A phenylalanine sits in a helix just short of the target's C-terminus, offering a large, flat, nonpolar side chain to a prospective partner. The target is a DUF2199 domain-containing protein from Bacteroidota, possibly just one domain of it, and the binder was a 115-residue nanobody. All structures and binding effects described here came from computation, with no measurement behind them.

Target sequence: MKYLCSICGKEHEEWPAIAWTSPTSYNELTDVEKNTCGELSEDYCIIRYPDQTDYFIRAVLIQDVTDNCQNLDYGVWVSLSEKSFEDYRQRHNTHEDREATYFGYLNTIPPEYDFINGIKTNVVVSNGINRPEVIPHQSDQDQIPFIQDYFNGITTQEALNRIKQFDSK

Starting nanobody: QVQLQESGGGLVQAGGSLRLSCAASGSIFEGNKATWYRQAPGKQREWVATMDTDGSLSYASSVEGRFTLSRDNAKNTVYLQMNSLKPEDTAVYYCNLWVNLLEYWGQGTQVTVSS

Predicted starting complex, target first:
């Protein structure tokens, strides 16, 4: 359905977010490992390996679209330290002041890009916003195409092309 | 274009009932994941109930036993039957549909439960 956009004054259609329900690290587990080592909920994931535990939260990465009023939102997963994860979880569950910034590694990359493990991010939590925002670091990652697109923006046509990959028949 | 339209909200006395509807166009609920969320003013959005891709149902503990999720495939509509309503159920209720990796939201419908 088309509607009159309050930002640009034009009629256009909304598009959905592209969102992953689990981190890449979780998807790489076997079914047995998911049942024995993994915990996955809507907002949290914990993977308990024999020698370490990994912690993930669901977050949003906002891809600027330079020629549209609407950005392209990605529902992504980021890894956090145990300390940051427990701090986030405590604040999220108690409805207290949630504002915080954490360091994390991105564990979701859109399929248009080659996967790169360990993209560094700030994970920003704001009051009144359901999910944290992921903001990639730039300076030592500025040659990565995903990071270039994040900071430079993409066109409306490119955003639509990305969404159409996932359109079910 | 996938579109979701919620309806059935309104004002109701505590202990009463409402049935929320979410009608979809551009895609179907059968075989896809549908979720109801709610958000009271100044609060975080709260998960309420999910019908998973295989049709299995799950509910938040705060509503289990009082709310029932169902689907009418011919009308391409999911329903949230809300019984024994309490003032703490007051919120805007949102319908959510996942098709593959695409997450769609409705505009929301207001439910107000008076004491």
């Amino acid at each position: 359905m088309k509607y009159l956009c309050s930002i640009c004054g034009k009629e256009h259609e909304e598009w959905p977010a592209i969102a992953w329900t689990s981190p890449t690290s979780y998807n790489e587990l076997t079914d047995v490992e998911k049942n024995t080592c993994g915990e996955l909920s809507e907002d949290y994931c914990i993977i308990r390996y024999p020698d370490q535990t990994d912690y993930f939260i669901r977050a949003v990465l906002i891809q600027d679209v330079t020629d549209n009023c609407q950005n392209l939102d990605y529902g992504v997963w980021v890894s956090l330290s145990e300390k940051s994860f427990e701090d986030y979880r405590q604040r999220h569950n108690t409805h207290e002041d949630r504002e915080a910034t954490y360091f994390g590694y991105l564990n979701t990359i859109p399929p248009e890009y080659d996967f790169i493990n360990g993209i560094k991010t700030n994970v920003v939590v704001s009051n009144g916003i359901n999910r944290p925002e992921v903001i990639p670091h730039q300076s030592d990652q500025d040659q990565i195409p995903f990071i270039q697109d994040y900071f430079n923006g993409i066109t409306t046509q490119e955003a639509l092309n990305r969404i159409k990959q996932f359109d079910s028949k | 274009q996938v579109q979701l339209q919620e309806s059935g909200g309104g004002l109701v006395q505590a202990g009463g009932s409402l049935r929320l509807s979410c009608a979809a166009s551009g895609s179907i609920f059968e075989g896809n994941k549908a979720t109801w969320y709610r958000q009271a003013p100044g609060k975080q959005r709260e998960w309420v109930a999910t019908m998973d891709t295989d049709g299995s149902l799950s509910y938040a503990s705060s509503v289990e036993g009082r709310f029932t999720l169902s689907r009418d495939n011919a009308k391409n509509t999911v329903y949230l039957q809300m019984n024994s309503l309490k003032p703490e159920d007051t919120a805007v209720y949102y319908c959510n549909l996942w098709v593959n990796l695409l997450e769609y939201w409705g505009q929301g419908t207001q439910v107000t439960v008076s004491s």

Residues are numbered sequentially along each chain, not by an antibody scheme. Each variant was built on the incumbent, the best design up to that point, and compared with it. The starting nanobody could not be placed reliably on the target.

The first variant, Tyr104Phe in the binder's CDR3, ranked worse than the start. The swap removed a hydroxyl and kept the ring, but neither design settled into a dependable pose, so no contact could account for the difference.

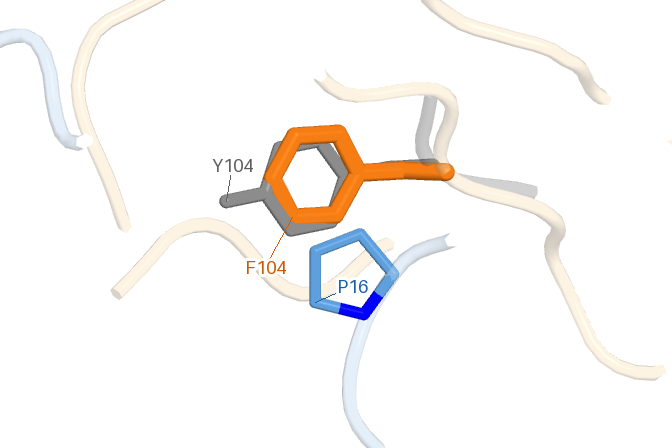
Tyr104Phe near the target's Pro16, with the old side chain in gray, the new one in orange and target residues in blue. Here and below, any dashes link polar atoms that lie close in one sampled model; the text counts only contacts that most of the models share.

Tyr104Glu, at the same position, also underperformed in silico. A flexible acid replaced the aromatic ring, and the placement stayed uncertain. Tyr104 was retained.

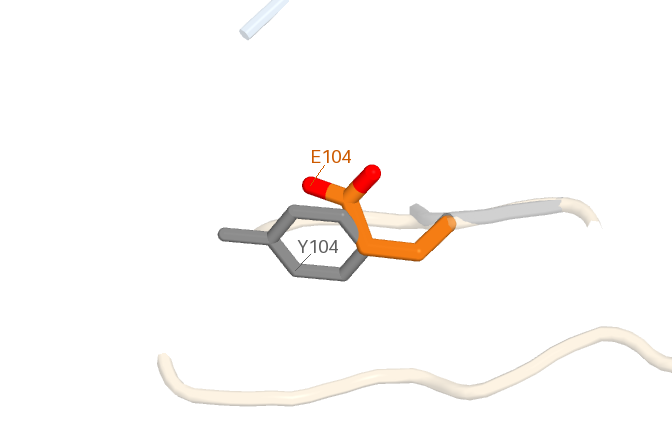
Tyr104Glu, with the old binder laid onto the new pose and no target residue near enough to be drawn.

Three CDR3 swaps together, Trp98Val, Leu102Phe and Glu103Met, were predicted to be damaging. They shrank one nonpolar side chain, enlarged another and removed a charge. The complex remained ill defined, and none could be blamed individually.

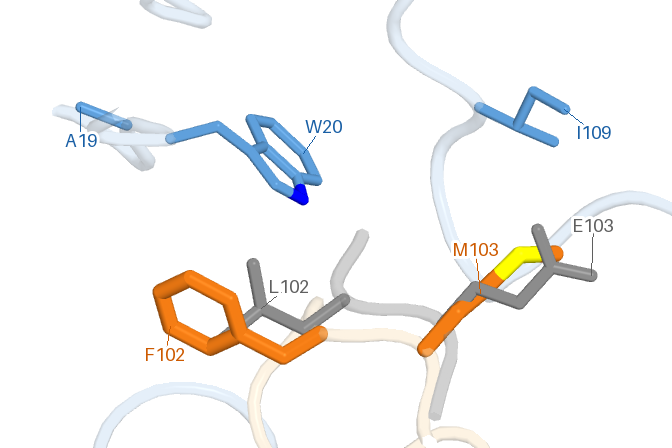
Leu102Phe and Glu103Met near the target's Ala19, Trp20 and Ile109, with the old binder laid onto the new pose.

On its own, Glu103Ser ranked below the start. Exchanging the carboxylate for a short hydroxyl side chain produced no trustworthy interface from which to read a reason, and the starting sequence remained the incumbent.

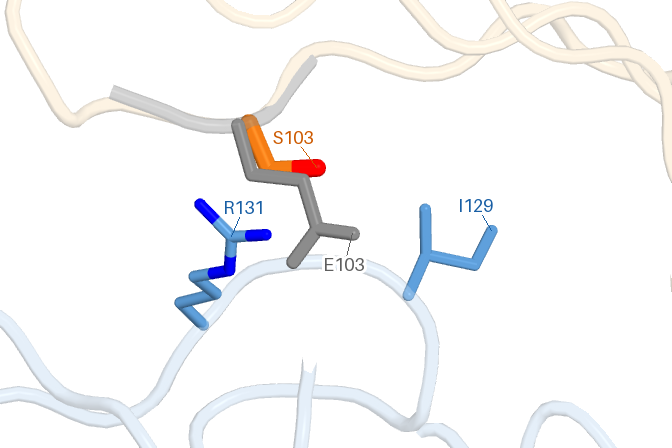
Glu103Ser near the target's Ile129 and Arg131, with the old binder laid onto the new pose.

A variant combining Ile28Thr in CDR1, Thr50Pro in CDR2 and Leu101Ala in CDR3 outperformed the start in silico, and all three swaps were carried forward. A defined pose now emerged. The binder's Pro50 rested against the target's loop residue Glu42, while Ala101 lay against the helical Phe166 and formed a backbone-to-backbone hydrogen bond with Ala19, in a target strand. Thr28 made no lasting contact. Because the swaps arrived together, the gain could not be assigned to any one of them.

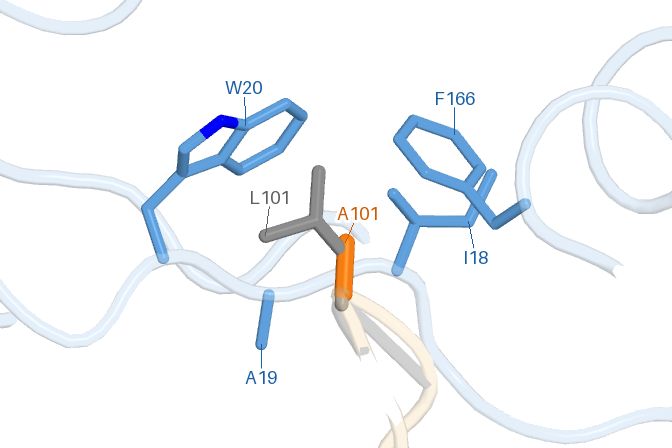
Leu101Ala beside the target's Ile18, Ala19, Trp20 and Phe166.

Asn100Gln in CDR3 ranked worse than this new incumbent and was dropped. The binder's Asn100 had leaned on the target's Phe166 and hydrogen-bonded to its backbone. With glutamine, the pose became uncertain again. The two residues carry the same amide, so the extra methylene may have pushed that group beyond its partner.

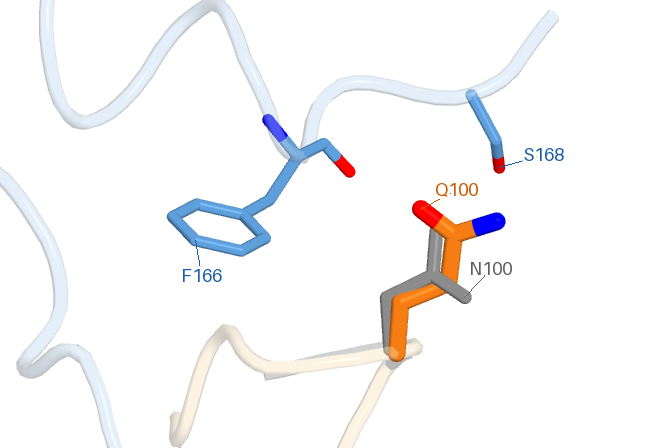
Asn100Gln beside the target's Phe166 and Ser168.

Ala101Leu, which restored the original residue, was predicted to be advantageous and gave the next incumbent. Leucine kept the backbone bond to the target's Ala19 and the contact with Phe166, and it also reached Trp20. The longer side chain probably covered aromatic surface that a methyl group could not. In hindsight, the earlier gain had come from Ile28Thr, Thr50Pro or both.

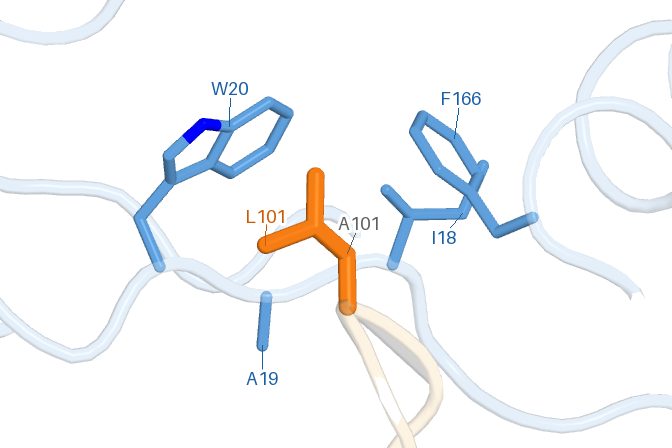
Ala101Leu among the target's Ile18, Ala19, Trp20 and Phe166.

Tried with Leu101 in place, Asn100Gln again underperformed in silico. This time the contacts could be read: asparagine's backbone hydrogen bond and snug fit with the target's Phe166 gave way to glancing contacts with Phe166, Ser168 and Lys169. That supported the inference that the shorter amide suited this spot, and Asn100 stayed.

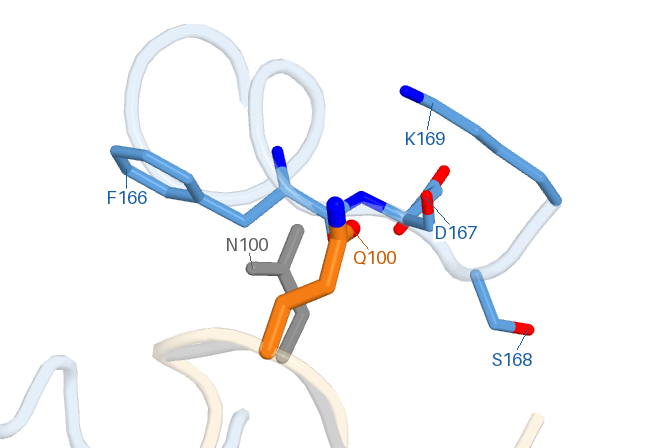
Asn100Gln alongside the target's Phe166, Asp167, Ser168 and Lys169.

With Trp98Ile in CDR3, the design ranked far better, and it became the incumbent. The binder's tryptophan had pressed against the target's Ala19, Trp20, Thr21 and Arg58 and donated a hydrogen bond to the Ala19 backbone. Isoleucine only grazed Ala19, Thr21 and Arg58, but new contacts appeared elsewhere: the binder's Lys33 met Thr21, its Gln44 met Gly128, and its Leu101 met Ile18. The bulky indole may have propped the surfaces apart, so that a smaller side chain let the rest of the nanobody seat more closely.

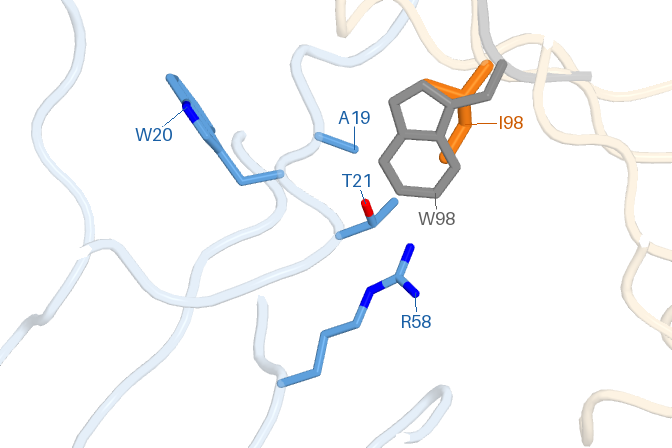
Trp98Ile facing the target's Ala19, Trp20, Thr21 and Arg58.

Pro50Arg in CDR2 was predicted to be severely damaging. Arginine kept proline's contact with the target's Glu42 and added a salt bridge to it. The binder's Tyr37 also gained a hydrogen bond to Glu42, and its Glu103 a salt bridge to Arg131. However, the binder's Trp47 lost its hydrogen bond to Asp43, Glu103 stopped nestling against Ala17, and Lys33 came close to the like-charged target Arg58. The long cation seemed to disturb more than its new pairings repaid, and Pro50 was kept.

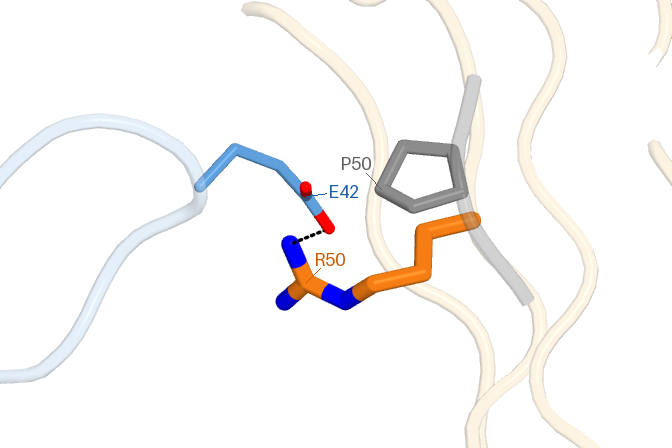
Pro50Arg next to the target's Glu42.

Tyr104Ile underperformed the incumbent by a wide margin in silico. The tyrosine had rested on the target's Pro16, a common pairing of aromatic and proline rings, whereas isoleucine found no stable partner. The pose shifted, separating the binder's Gln44 from Gly128 and breaking the bond from its Trp47 to Asp43. Tyr104 therefore appeared to help hold the whole nanobody in position. Phenylalanine had also ranked worse, albeit without a dependable pose, so the ring alone may not have been enough.

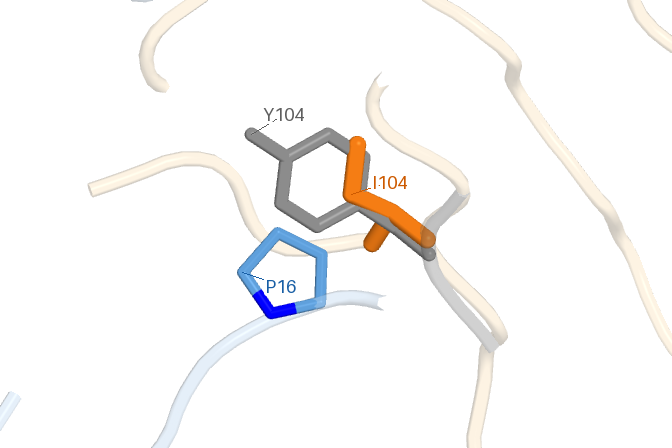
Tyr104Ile near the target's Pro16.

Leu101Phe was predicted to be tolerated, ranking about level with the incumbent without displacing it. Phenylalanine preserved the backbone bond to the target's Ala19 and the contacts with Trp20 and Phe166, but gave up Ile18. Adding a ring between the two target aromatics brought no evident benefit.

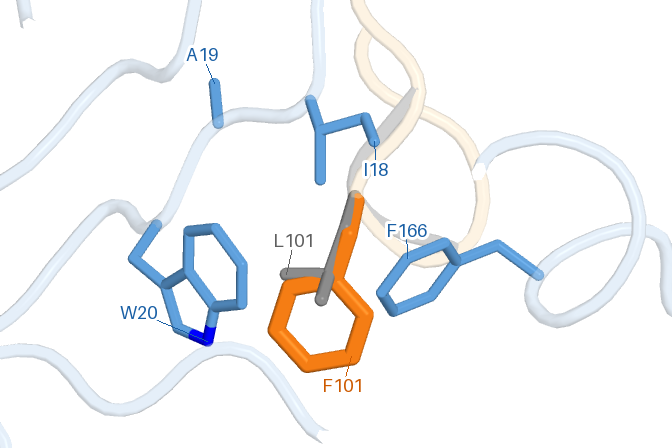
Leu101Phe amid the target's Ile18, Ala19, Trp20 and Phe166.

The isomeric swap Leu101Ile ranked worse and was set aside. Isoleucine reproduced leucine's contacts with the target's Ile18, Trp20 and Phe166 and its bond to Ala19, so the local contacts did not explain the drop. Farther away, the binder's Gln44 lost touch with Gly128, hinting that a branch nearer the backbone altered how the nanobody sat.

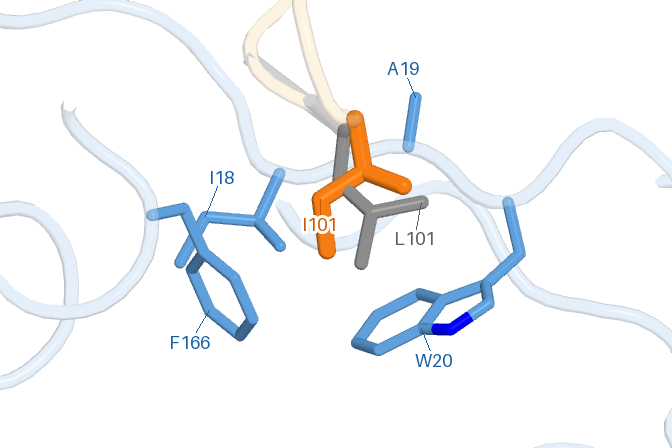
Leu101Ile with the target's Ile18, Ala19, Trp20 and Phe166.

Together, the CDR3 swaps Ile98Val, Asn100Gly and Leu102Phe ranked far worse, and none was kept. In the incumbent, Ile98 had brushed the target's strand residues, Asn100 had lain against Phe166, and Leu102 had fitted among Pro16, Ile163 and Phe166. The variant could no longer be positioned with confidence. A looser loop from glycine or crowding from phenylalanine was plausible, but the effects could not be separated.

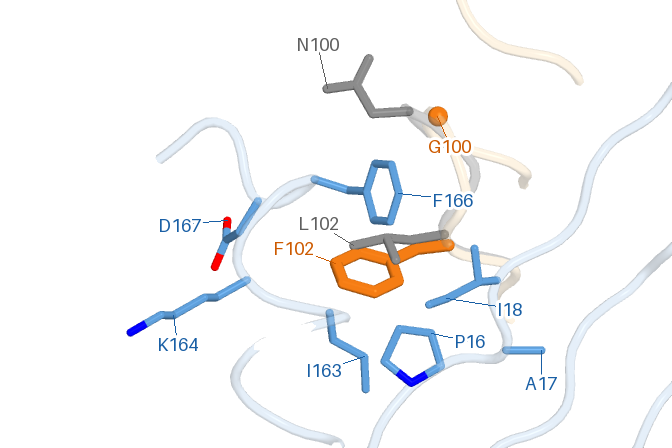
Leu102Phe and Asn100Gly near the target's Pro16, Ile18, Ile163 and Phe166, with the variant laid onto the earlier design's pose.

Leu101Gln left the ranking essentially unchanged, and leucine stayed. Like phenylalanine, glutamine lost the target's Ile18 while holding the Ala19 backbone bond and the contacts with Trp20 and Phe166. Its methylenes could presumably cover those rings despite the polar tip, suggesting that reach and shape mattered more here than strict hydrophobicity.

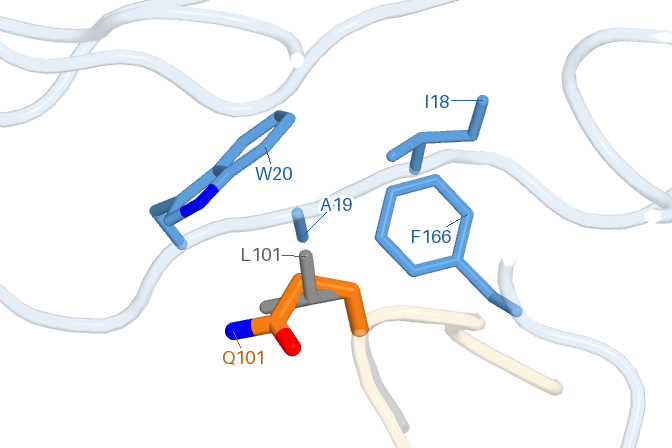
Leu101Gln set against the target's Ile18, Ala19, Trp20 and Phe166.

The best design overall carried Ile28Thr, Thr50Pro and Trp98Ile. It ranked far better than the start and had a confidently predicted interface.

Final nanobody: QVQLQESGGGLVQAGGSLRLSCAASGSTFEGNKATWYRQAPGKQREWVAPMDTDGSLSYASSVEGRFTLSRDNAKNTVYLQMNSLKPEDTAVYYCNLIVNLLEYWGQGTQVTVSS

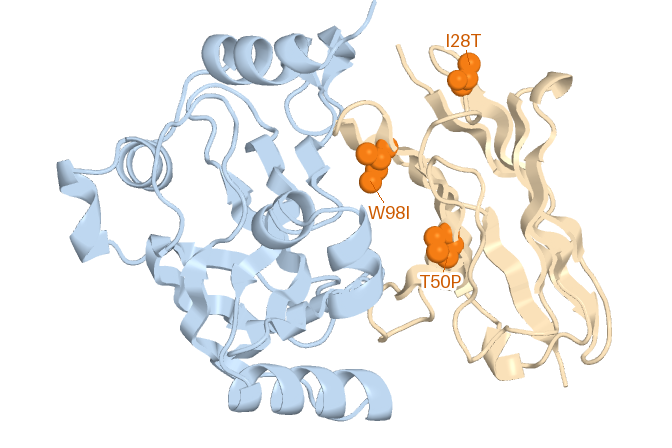
The whole final complex, with the target in pale blue, the binder in pale orange and side chains that differ from the start as orange spheres.

Taken together, the predictions favored a CDR3 that ran along the target's strand, with the backbones of binder residues 101 and 103 bonded to Ala19 and Ala17. Around the target's Phe166, they favored the short amide of Asn100 and a side chain at 101 that reached Trp20 without branching at its first carbon: leucine, phenylalanine or glutamine. The binder's Leu102 bridged Pro16 and the helix, its Glu103 paired with Arg58, and its Tyr104, on Pro16, outranked every replacement tried. Position 98 did much better with isoleucine than with tryptophan.

Outside CDR3, the modelled interface set the binder's Lys33, Trp47 and compact Pro50 against the target's acidic Glu42 and Asp43. Framework residues Tyr37, Gln44 and Arg45 met the target's loop from Gly128 to Arg131, with Gln44 also bonding to the target's Arg98. The predictions argued against an indole at 98, a longer amide at 100, isoleucine at 101 or 104, and arginine at 50, where even an added salt bridge came with a much poorer ranking.